A binder for this site on the DUF1840 domain-containing protein from Alcaligenaceae faces a mixed chemical problem. A cluster of arginines lies beside aromatic and aliphatic side chains and stretches of exposed backbone, so charge, grease and hydrogen bonds must all be accommodated at close quarters. Every structure and binding outcome here comes from computation, and none from measurement.

The target sequence is: MLVVFHSKAAAEVLMFKEHALPILKAAGKPYTDSMPDRGVITRDQLAQAIAGIENAISANPDSAIPFDNDQNDSKEHPVSQAVSFRRRAWPLLAMLKLSRDEDADVLWEPAPTTW

The starting binder, an antibody Fv, is: VH: EVQLVQSGAEVKKPGASVKVSCKASGYTFAIYFMYWVRQAPGQGLEWIGEIFPYIDYTNFNEKFKSRATLTVDTSTSTAYLELSSLRSEDTAVYYCARLDEVSYWGQGTLVTVSS VL: DIQMTQSPSSLSASVGDRVTITCKASQNINKYLAWFQQKPGKAPKGLIYSASYLQSGVPSRFSGSGSGTDFTLTISSLQPEDFATYYCQQDYGGSITFGQGTKVEIK

Here is the predicted structure of the unmutated complex.
């Protein structure tokens, strides 16, 4: 199922629940095998959510590039499952950071069938 | 609505460079990957590279890594592909695209390389 | 790089036929596979994401299945507007790769 993330700080981010689940778990949500169709990361939770997702990206050695840091001069080693996770996580992580800067909640809900 | 509008067709001589623009609208430009793909006449689709504007992260097909440059101007929501040292084999339609959980494609830019 | 091999390279079929196109990855790509339709002189159009999810506005006669290395695009009842070239694409690895394409011609 496709969900849409909303914030007044950024345009919508679309994501399949199967891709969103590991990101939301990294963000500190108590989910295990499934996530709700609707939810919120409140403005007070954003700092923890951002740190959790960044740690998940850094803890995978195949994800050598830190999201918030300047890119190193060292050779990039793109590989494997970590790249596919990072490609999905980066848009949501960027939305969370924009939302933190504007003191805004991030919500998600089922995507409209007419996307 | 999401739209990707590319610059017009180009005719170049071997050894020259070309810079194709892709102006995005209808979404938060900075928080989505932009992909560049080309198609030679009568041939299939070939990935050139990707850019994530928020952190200016780039990743390239090794075939193009030495000749391709991807840049963005976030103030105008515009992505750029520059390809140098052009050869006749670089004659193709060049596309910008968002290839996340949903795809949006530019109309394409024909680049013709002939002496 | 992860190689994507489509079969067949081309086919001819009649309106109303069931058409099946396969895509094989050189390694396990989980479900990180998309299908695109391209008509002559047009940009590609997204059909299927994550192996089996239809993009909004895509007719329900299109379906996708598979995981791991073997994937299938099915058109349950071919229509005249389905004359096109179809591509699979993976975004599992560090490089994005496309299948070579399957041209579908209407008899």
């Amino acid at each position: 199922m496709l969900v849409v993330f909303h914030s007044k700080a950024a345009a919508e981010v679309l994501m399949f629940k199967e891709h969103a689940l590991p990101i939301l778990k990294a963000a500190g949500k108590p989910y295990t095998d499934s996530m709700p169709d609707r939810g919120v990361i409140t403005r007070d939770q954003l700092a923890q959510a951002i740190a959790g997702i960044e740690n998940a990206i850094s803890a995978n050695p195949d994800s050598a590039i830190p999201f918030d840091n300047d890119q190193n001069d060292s050779k990039e080693h793109p590989v494997s499952q970590a790249v596919s996770f990072r490609r999905r996580a980066w848009p949501l992580l960027a939305m969370l950071k924009l939302s933190r800067d504007e003191d805004a909640d991030v919500l998600w809900e089922p995507a409209p069938t007419t996307w | 609505e999401v739209q990707l509008v590319q610059s017009g067709a180009e005719v170049k001589k071997p050894g020259a460079s070309v810079k194709v623009s892709c102006k995005a609208s209808g979404y938060t430009f900075a928080i989505y990957f932009m992909y560049w793909v080309r198609q030679a006449p009568g041939q299939g689709l070939e990935w050139i590279g990707e850019i994530f504007p928020y952190i200016d992260y780039t990743n390239f097909n090794e075939k193009f890594k030495s000749r391709a440059t991807l840049t963005v101007d976030t103030s105008t929501s515009t992505a750029y592909l520059e390809l140098s040292s052009l050869r006749s084999e670089d004659t193709a339609v060049y596309y910008c695209a968002r290839l996340d959980e949903v795809s949006y494609w530019g109309q394409g830019t024909l680049v013709t390389v002939s002496s | 790089d992860i190689q994507m091999t489509q079969s067949p390279s081309s086919l001819s079929a009649s309106v109303g036929d069931r058409v099946t196109i396969t895509c094989k990855a050189s390694q396990n790509i989980n479900k990180y596979l998309a299908w695109f339709q391209q008509k002559p002189g047009k940009a590609p159009k997204g059909l299927i994401y994550s192996a089996s999810y239809l993009q909004s506005g895509v007719p329900s006669r299109f379906s996708g299945s598979g995981s791991g290395t073997d994937f299938t695009l099915t058109i349950s009842s071919l229509q005249p507007e389905d004359f096109a070239t179809y591509y699979c694409q993976q975004d599992y690895g560090g490089s994005i790769t496309f299948g070579q394409g399957t041209k579908v011609e209407i008899k």

Residues are numbered sequentially along each chain. Those marked heavy-chain or light-chain belong to the antibody, and all others to the target. Each trial alters the best design so far, called the parent sequence.

## Heavy-chain 101

What does heavy-chain E101Y do in CDR-H3, where glutamate lies against L14, M15 and F16 and hydrogen-bonds to H19 and the F16 backbone?

Computed binding goes up, and the swap is kept. Tyrosine gives up the backbone bond but adds packing against L2 and H19, and hydrogen-bonds to H19 and R88. A ring probably suits this largely nonpolar patch better than a carboxylate.

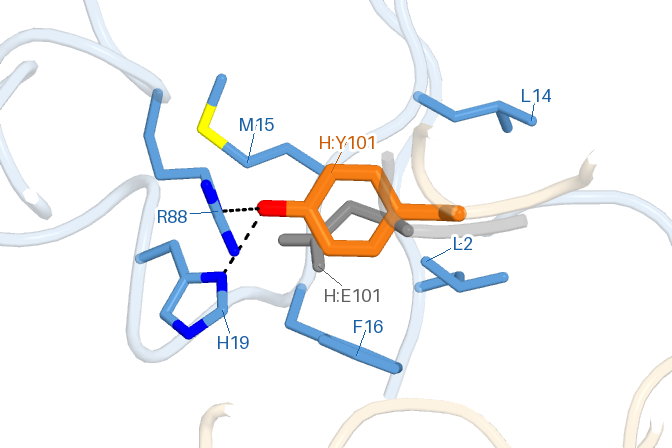
Heavy-chain E101Y is shown with the old side chain in gray, the new one in orange, and target L2, L14, M15, F16, H19 and R88 in blue. The close-ups each come from a single predicted structure, whose polar contacts are dashed; the text follows the consensus of the predictions, so the two can differ.

## Light-chain 95

Serine here in CDR-L3 has no steady contact with the target, so will light-chain S95L matter?

Predicted binding is weaker, and the parent sequence stays. Leucine finds no partner either, while the salt bridge from light-chain D91 to R88 disappears. The added bulk may disturb the loop.

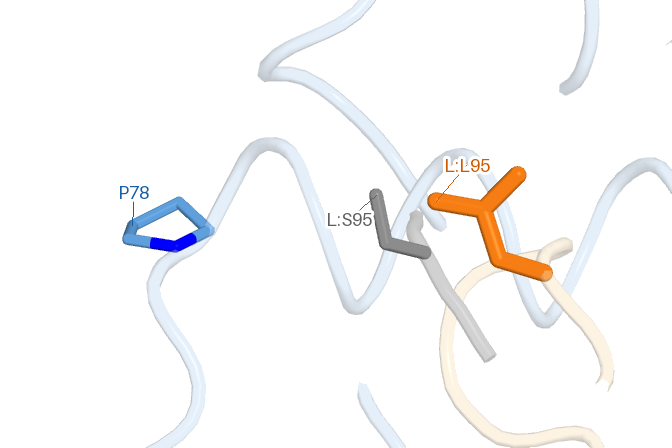
Light-chain S95L is shown near P78.

## Heavy-chain 35 and 101

What follows from heavy-chain Y35N/Y101K, when the first tyrosine grazes R87 and the second covers the patch around F16?

Computed binding drops steeply, and the pair is discarded. No reliable pose emerges. Lysine would remove a ring and bring positive charge near R88, a plausible cause, but either swap could be responsible.

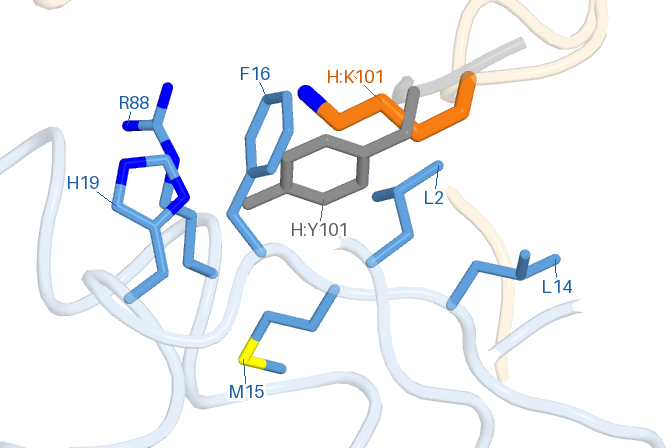
Heavy-chain Y101K is shown with L2, L14, M15, F16, H19 and R88.

## Heavy-chain 31 and light-chain 32

Heavy-chain I31 rests on A94, and light-chain Y32 on S84 and R88. How does heavy-chain I31Y/light-chain Y32F fare?

Predicted binding is far weaker, so neither is retained. Without a trustworthy pose, we can only guess that the larger ring crowds the helix at A94 or that the missing hydroxyl matters.

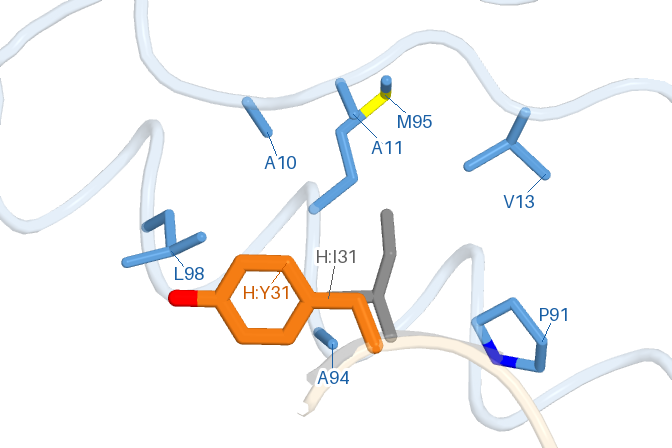
Heavy-chain I31Y is shown among residues including P91, A94, M95 and L98.

## Heavy-chain 54 and light-chain 32

What about heavy-chain Y54F/light-chain Y32E? The CDR-H2 tyrosine touches F67, A94, K97 and L98, while the CDR-L1 tyrosine lies on S84 and R88.

Predicted binding is stronger, and both swaps enter the parent sequence. Phenylalanine holds A94, K97 and L98, with F67 reappearing in later models. Glutamate forms a salt bridge to R88 as light-chain D91 loses its own. Both changes make chemical sense, but their contributions cannot be separated.

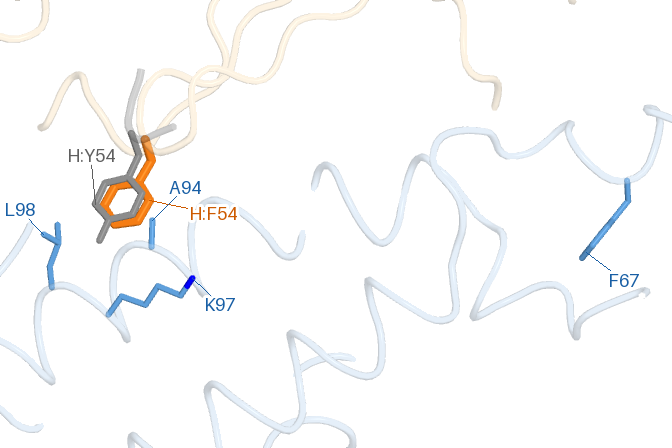
Heavy-chain Y54F is shown with F67, A94, K97 and L98.

## Heavy-chain 33

In CDR-H1, phenylalanine presses against R87 and W90. What happens with heavy-chain F33N?

Computed binding goes down sharply, and phenylalanine stays. Asparagine still reaches W90 but not R87, and heavy-chain F52 loses P91. A small amide probably cannot replace a broad ring against the flat faces of arginine and tryptophan.

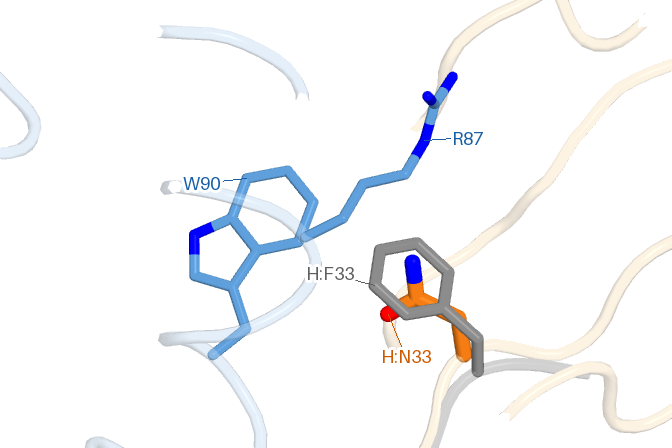
Heavy-chain F33N is shown with R87 and W90.

## Heavy-chain 32

Tyrosine here hydrogen-bonds to the E12 backbone. Where does heavy-chain Y32H take us?

Up goes computed binding, and histidine is carried forward. It keeps that bond and packs against V13, and the pose shifts. The smaller ring may seat better, although the starting tyrosine also touched V13, so the contacts do not fully explain the gain.

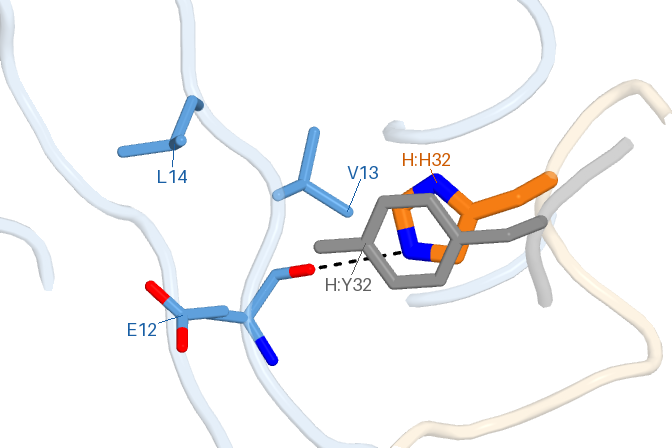
Heavy-chain Y32H is shown with E12, V13 and L14.

## Heavy-chain 55 and light-chain 92

Heavy-chain I55 packs against F67 and W90, while light-chain Y92 lies on S80 and Q81 and hydrogen-bonds to the latter. What comes of heavy-chain I55K/light-chain Y92G?

Predicted binding is about the same, and the parent sequence stands. Lysine retains only W90, glycine merely skims the target, and light-chain G93 and G94 lose their backbone bonds to R87. These contacts seem dispensable, unless the swaps offset each other.

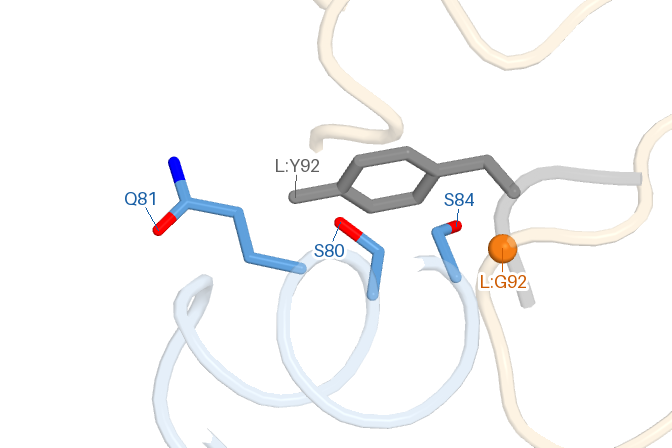
Light-chain Y92G is shown with S80, Q81 and S84.

## Light-chain 56 and 96

Light-chain S56 only brushes T114, as light-chain I96 does R87. What is the effect of light-chain S56K/I96V?

Computed binding holds level, and neither is adopted. Lysine packs against W115 and hydrogen-bonds to its backbone, while valine remains marginal. Contacts with a possibly mobile chain end may be worth little.

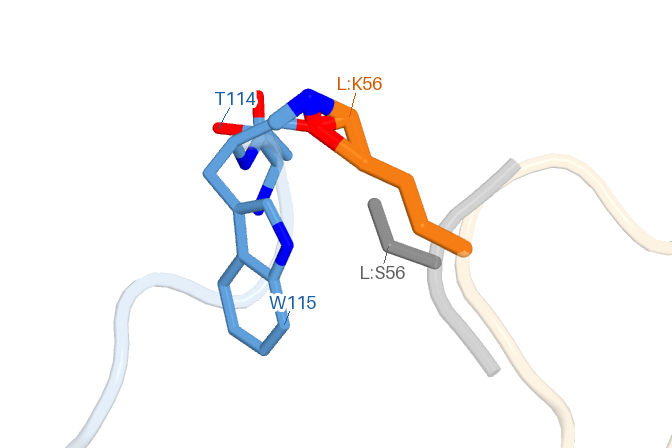
Light-chain S56K is shown with T114 and W115.

## Heavy-chain 55

What does heavy-chain I55K do alone, replacing the isoleucine against F67 and W90?

There is no real change in predicted binding, so isoleucine remains. Lysine again keeps W90 and loses F67. Its hydrocarbon stem probably supplies enough packing.

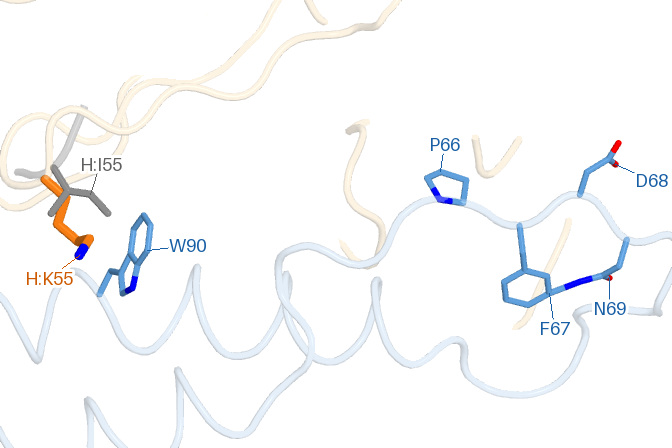
Heavy-chain I55K is shown with W90 and the loop from P66 to N69.

## Heavy-chain 56 and light-chain 92

How will heavy-chain D56A/light-chain Y92R behave, given an aspartate with no lasting target contact and a tyrosine on S80 and Q81?

Computed binding hardly moves, and the pair is set aside. Alanine has no steady partner, while arginine forms salt bridges with D68 and E76. Exposed ion pairs may barely repay the cost of shedding water.

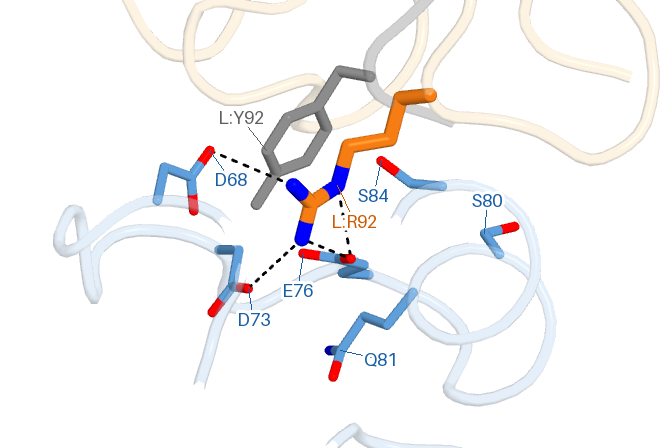
Light-chain Y92R is shown with residues including D68, E76, S80 and Q81.

## Heavy-chain 28

Threonine in CDR-H1 touches A10 and hydrogen-bonds to the A11 backbone. What does heavy-chain T28L change?

Predicted binding stays much as it was, and so does the parent sequence. Leucine keeps the A10 contact but has no hydroxyl for the bond, which apparently contributes little.

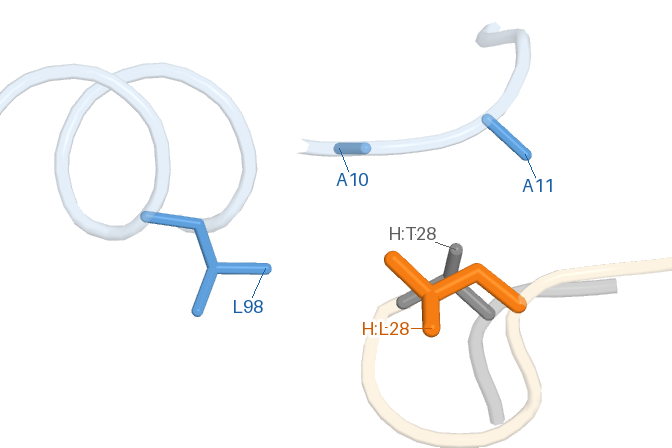
Heavy-chain T28L is shown with A10, A11 and L98.

## Light-chain 92

What happens when light-chain Y92G alone takes the ring away from S80 and Q81?

The swap leaves computed binding essentially unchanged and is not kept. Glycine makes a backbone hydrogen bond to S80, while light-chain G93 and G94 again release R87. With tyrosine, arginine and glycine all tolerated, this position seems to demand no particular side chain.

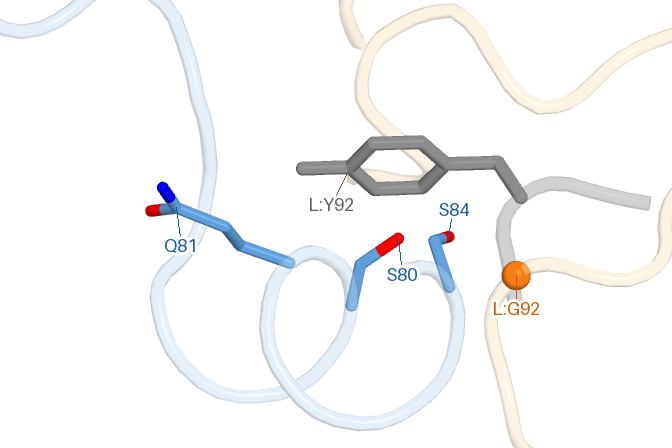
Light-chain Y92G is shown on its own with S80, Q81 and S84.

## Heavy-chain 55 and light-chain 49

Heavy-chain I55 sits on F67 and W90, and light-chain Y49, in the framework, has no steady contact. What results from heavy-chain I55P/light-chain Y49R?

Predicted binding is much weaker, and both are rejected. Arginine reaches F16, but proline scarcely meets W90, the pose shifts, and heavy-chain F54 loses A94, K97 and L98. Since lysine is tolerated at heavy-chain 55, proline's backbone constraint may be distorting CDR-H2, though the arginine could also be to blame.

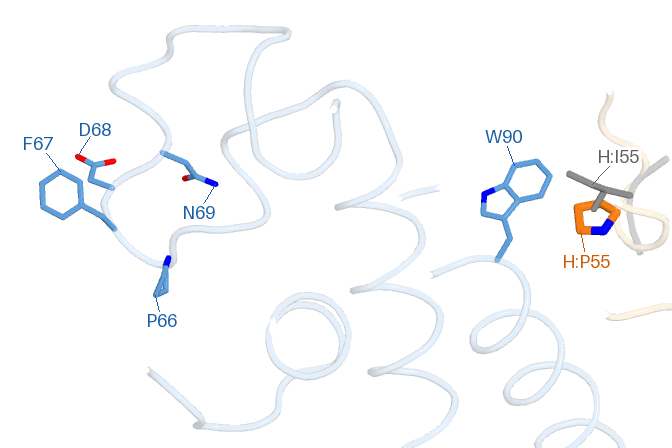
Heavy-chain I55P is shown with W90 and the loop from P66 to N69.

## Light-chain 95 again

How does light-chain S95A fare, replacing the serine that makes no steady contact?

Computed binding is roughly unchanged, and serine stays. Alanine likewise has no lasting partner. Together with the leucine result, this suggests that small size matters here and the hydroxyl does not.

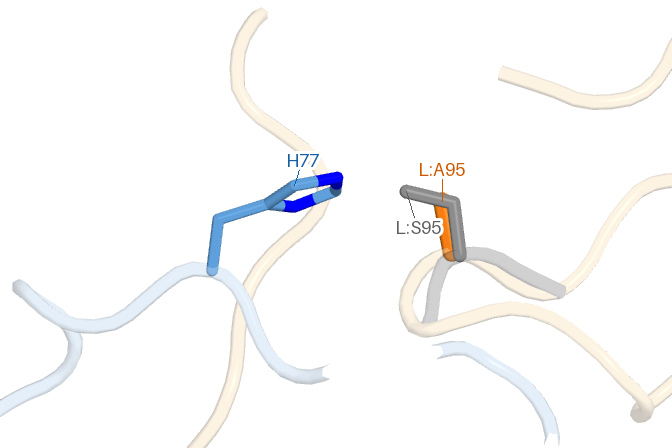
Light-chain S95A is shown near H77.

## Heavy-chain 33 again

What does heavy-chain F33R do in place of the ring against R87 and W90?

Computed binding falls a long way, and the swap is dropped. The complex cannot be placed with confidence. Arginine probably repels R87, and, like asparagine, it lacks the nonpolar ring that seems to fit here.

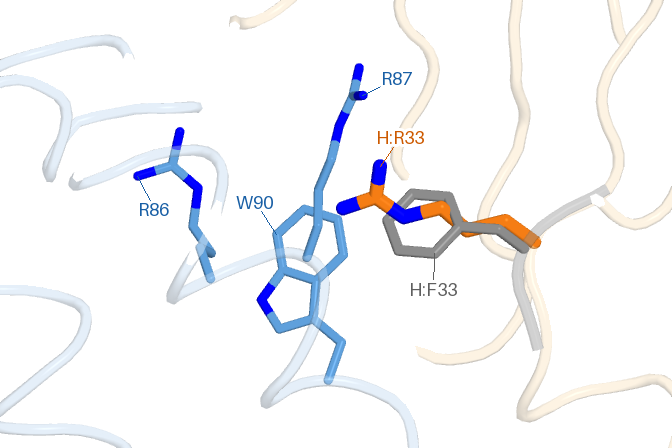
Heavy-chain F33R is shown with R86, R87 and W90.

## Heavy-chain 54 and light-chain 91

Heavy-chain F54 spans F67, A94, K97 and L98, and light-chain D91 bonds to R87 through its backbone. What is the outcome of heavy-chain F54L/light-chain D91S?

Predicted binding is weaker, so the parent sequence stands. Leucine touches only A94, while serine preserves the backbone bond. Lost packing is the likelier cause, although removing an acid near the arginines may contribute.

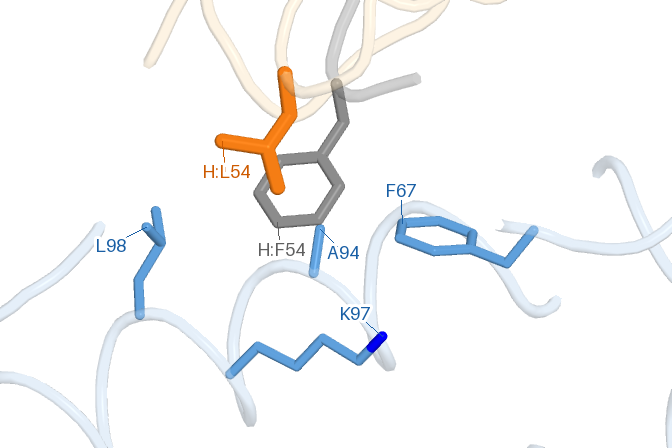
Heavy-chain F54L is shown with F67, A94, K97 and L98.

## What the target asks for

The best design carries heavy-chain Y32H/Y54F/E101Y and light-chain Y32E. Its predicted binding is far stronger than that of the starting antibody, and its interface is modelled with confidence.

Its sequence is: VH: EVQLVQSGAEVKKPGASVKVSCKASGYTFAIHFMYWVRQAPGQGLEWIGEIFPFIDYTNFNEKFKSRATLTVDTSTSTAYLELSSLRSEDTAVYYCARLDYVSYWGQGTLVTVSS VL: DIQMTQSPSSLSASVGDRVTITCKASQNINKELAWFQQKPGKAPKGLIYSASYLQSGVPSRFSGSGSGTDFTLTISSLQPEDFATYYCQQDYGGSITFGQGTKVEIK

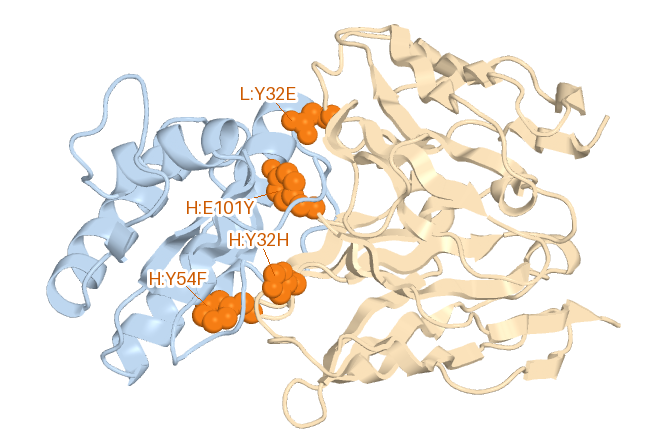
The final complex is shown with the target in pale blue, the binder in pale orange, and the side chains that differ from the start as orange spheres.

The predictions favor aromatic rings on the nonpolar surfaces: tyrosine at heavy-chain 101 over L14 to F16, phenylalanine at heavy-chain 33 against R87 and W90, and probably phenylalanine at heavy-chain 54 beside A94 and L98. Histidine is preferred to tyrosine at heavy-chain 32, by the E12 backbone. In the model, acids answer the arginines, with heavy-chain E50 at R87 and light-chain E32 at R88, though neither is tested alone. Heavy-chain F52 and Y57, also untested, add packing on W90.

Heavy-chain 28 and light-chain 92 appear permissive, heavy-chain 55 accepts lysine, and extra contacts at the rim bring no computed gain. The predictions argue against polar or positive replacements at heavy-chain 33 and bulk at light-chain 95. On the less certain evidence of paired swaps, they also discourage lysine at heavy-chain 101, tyrosine at heavy-chain 31, leucine at heavy-chain 54 and proline at heavy-chain 55.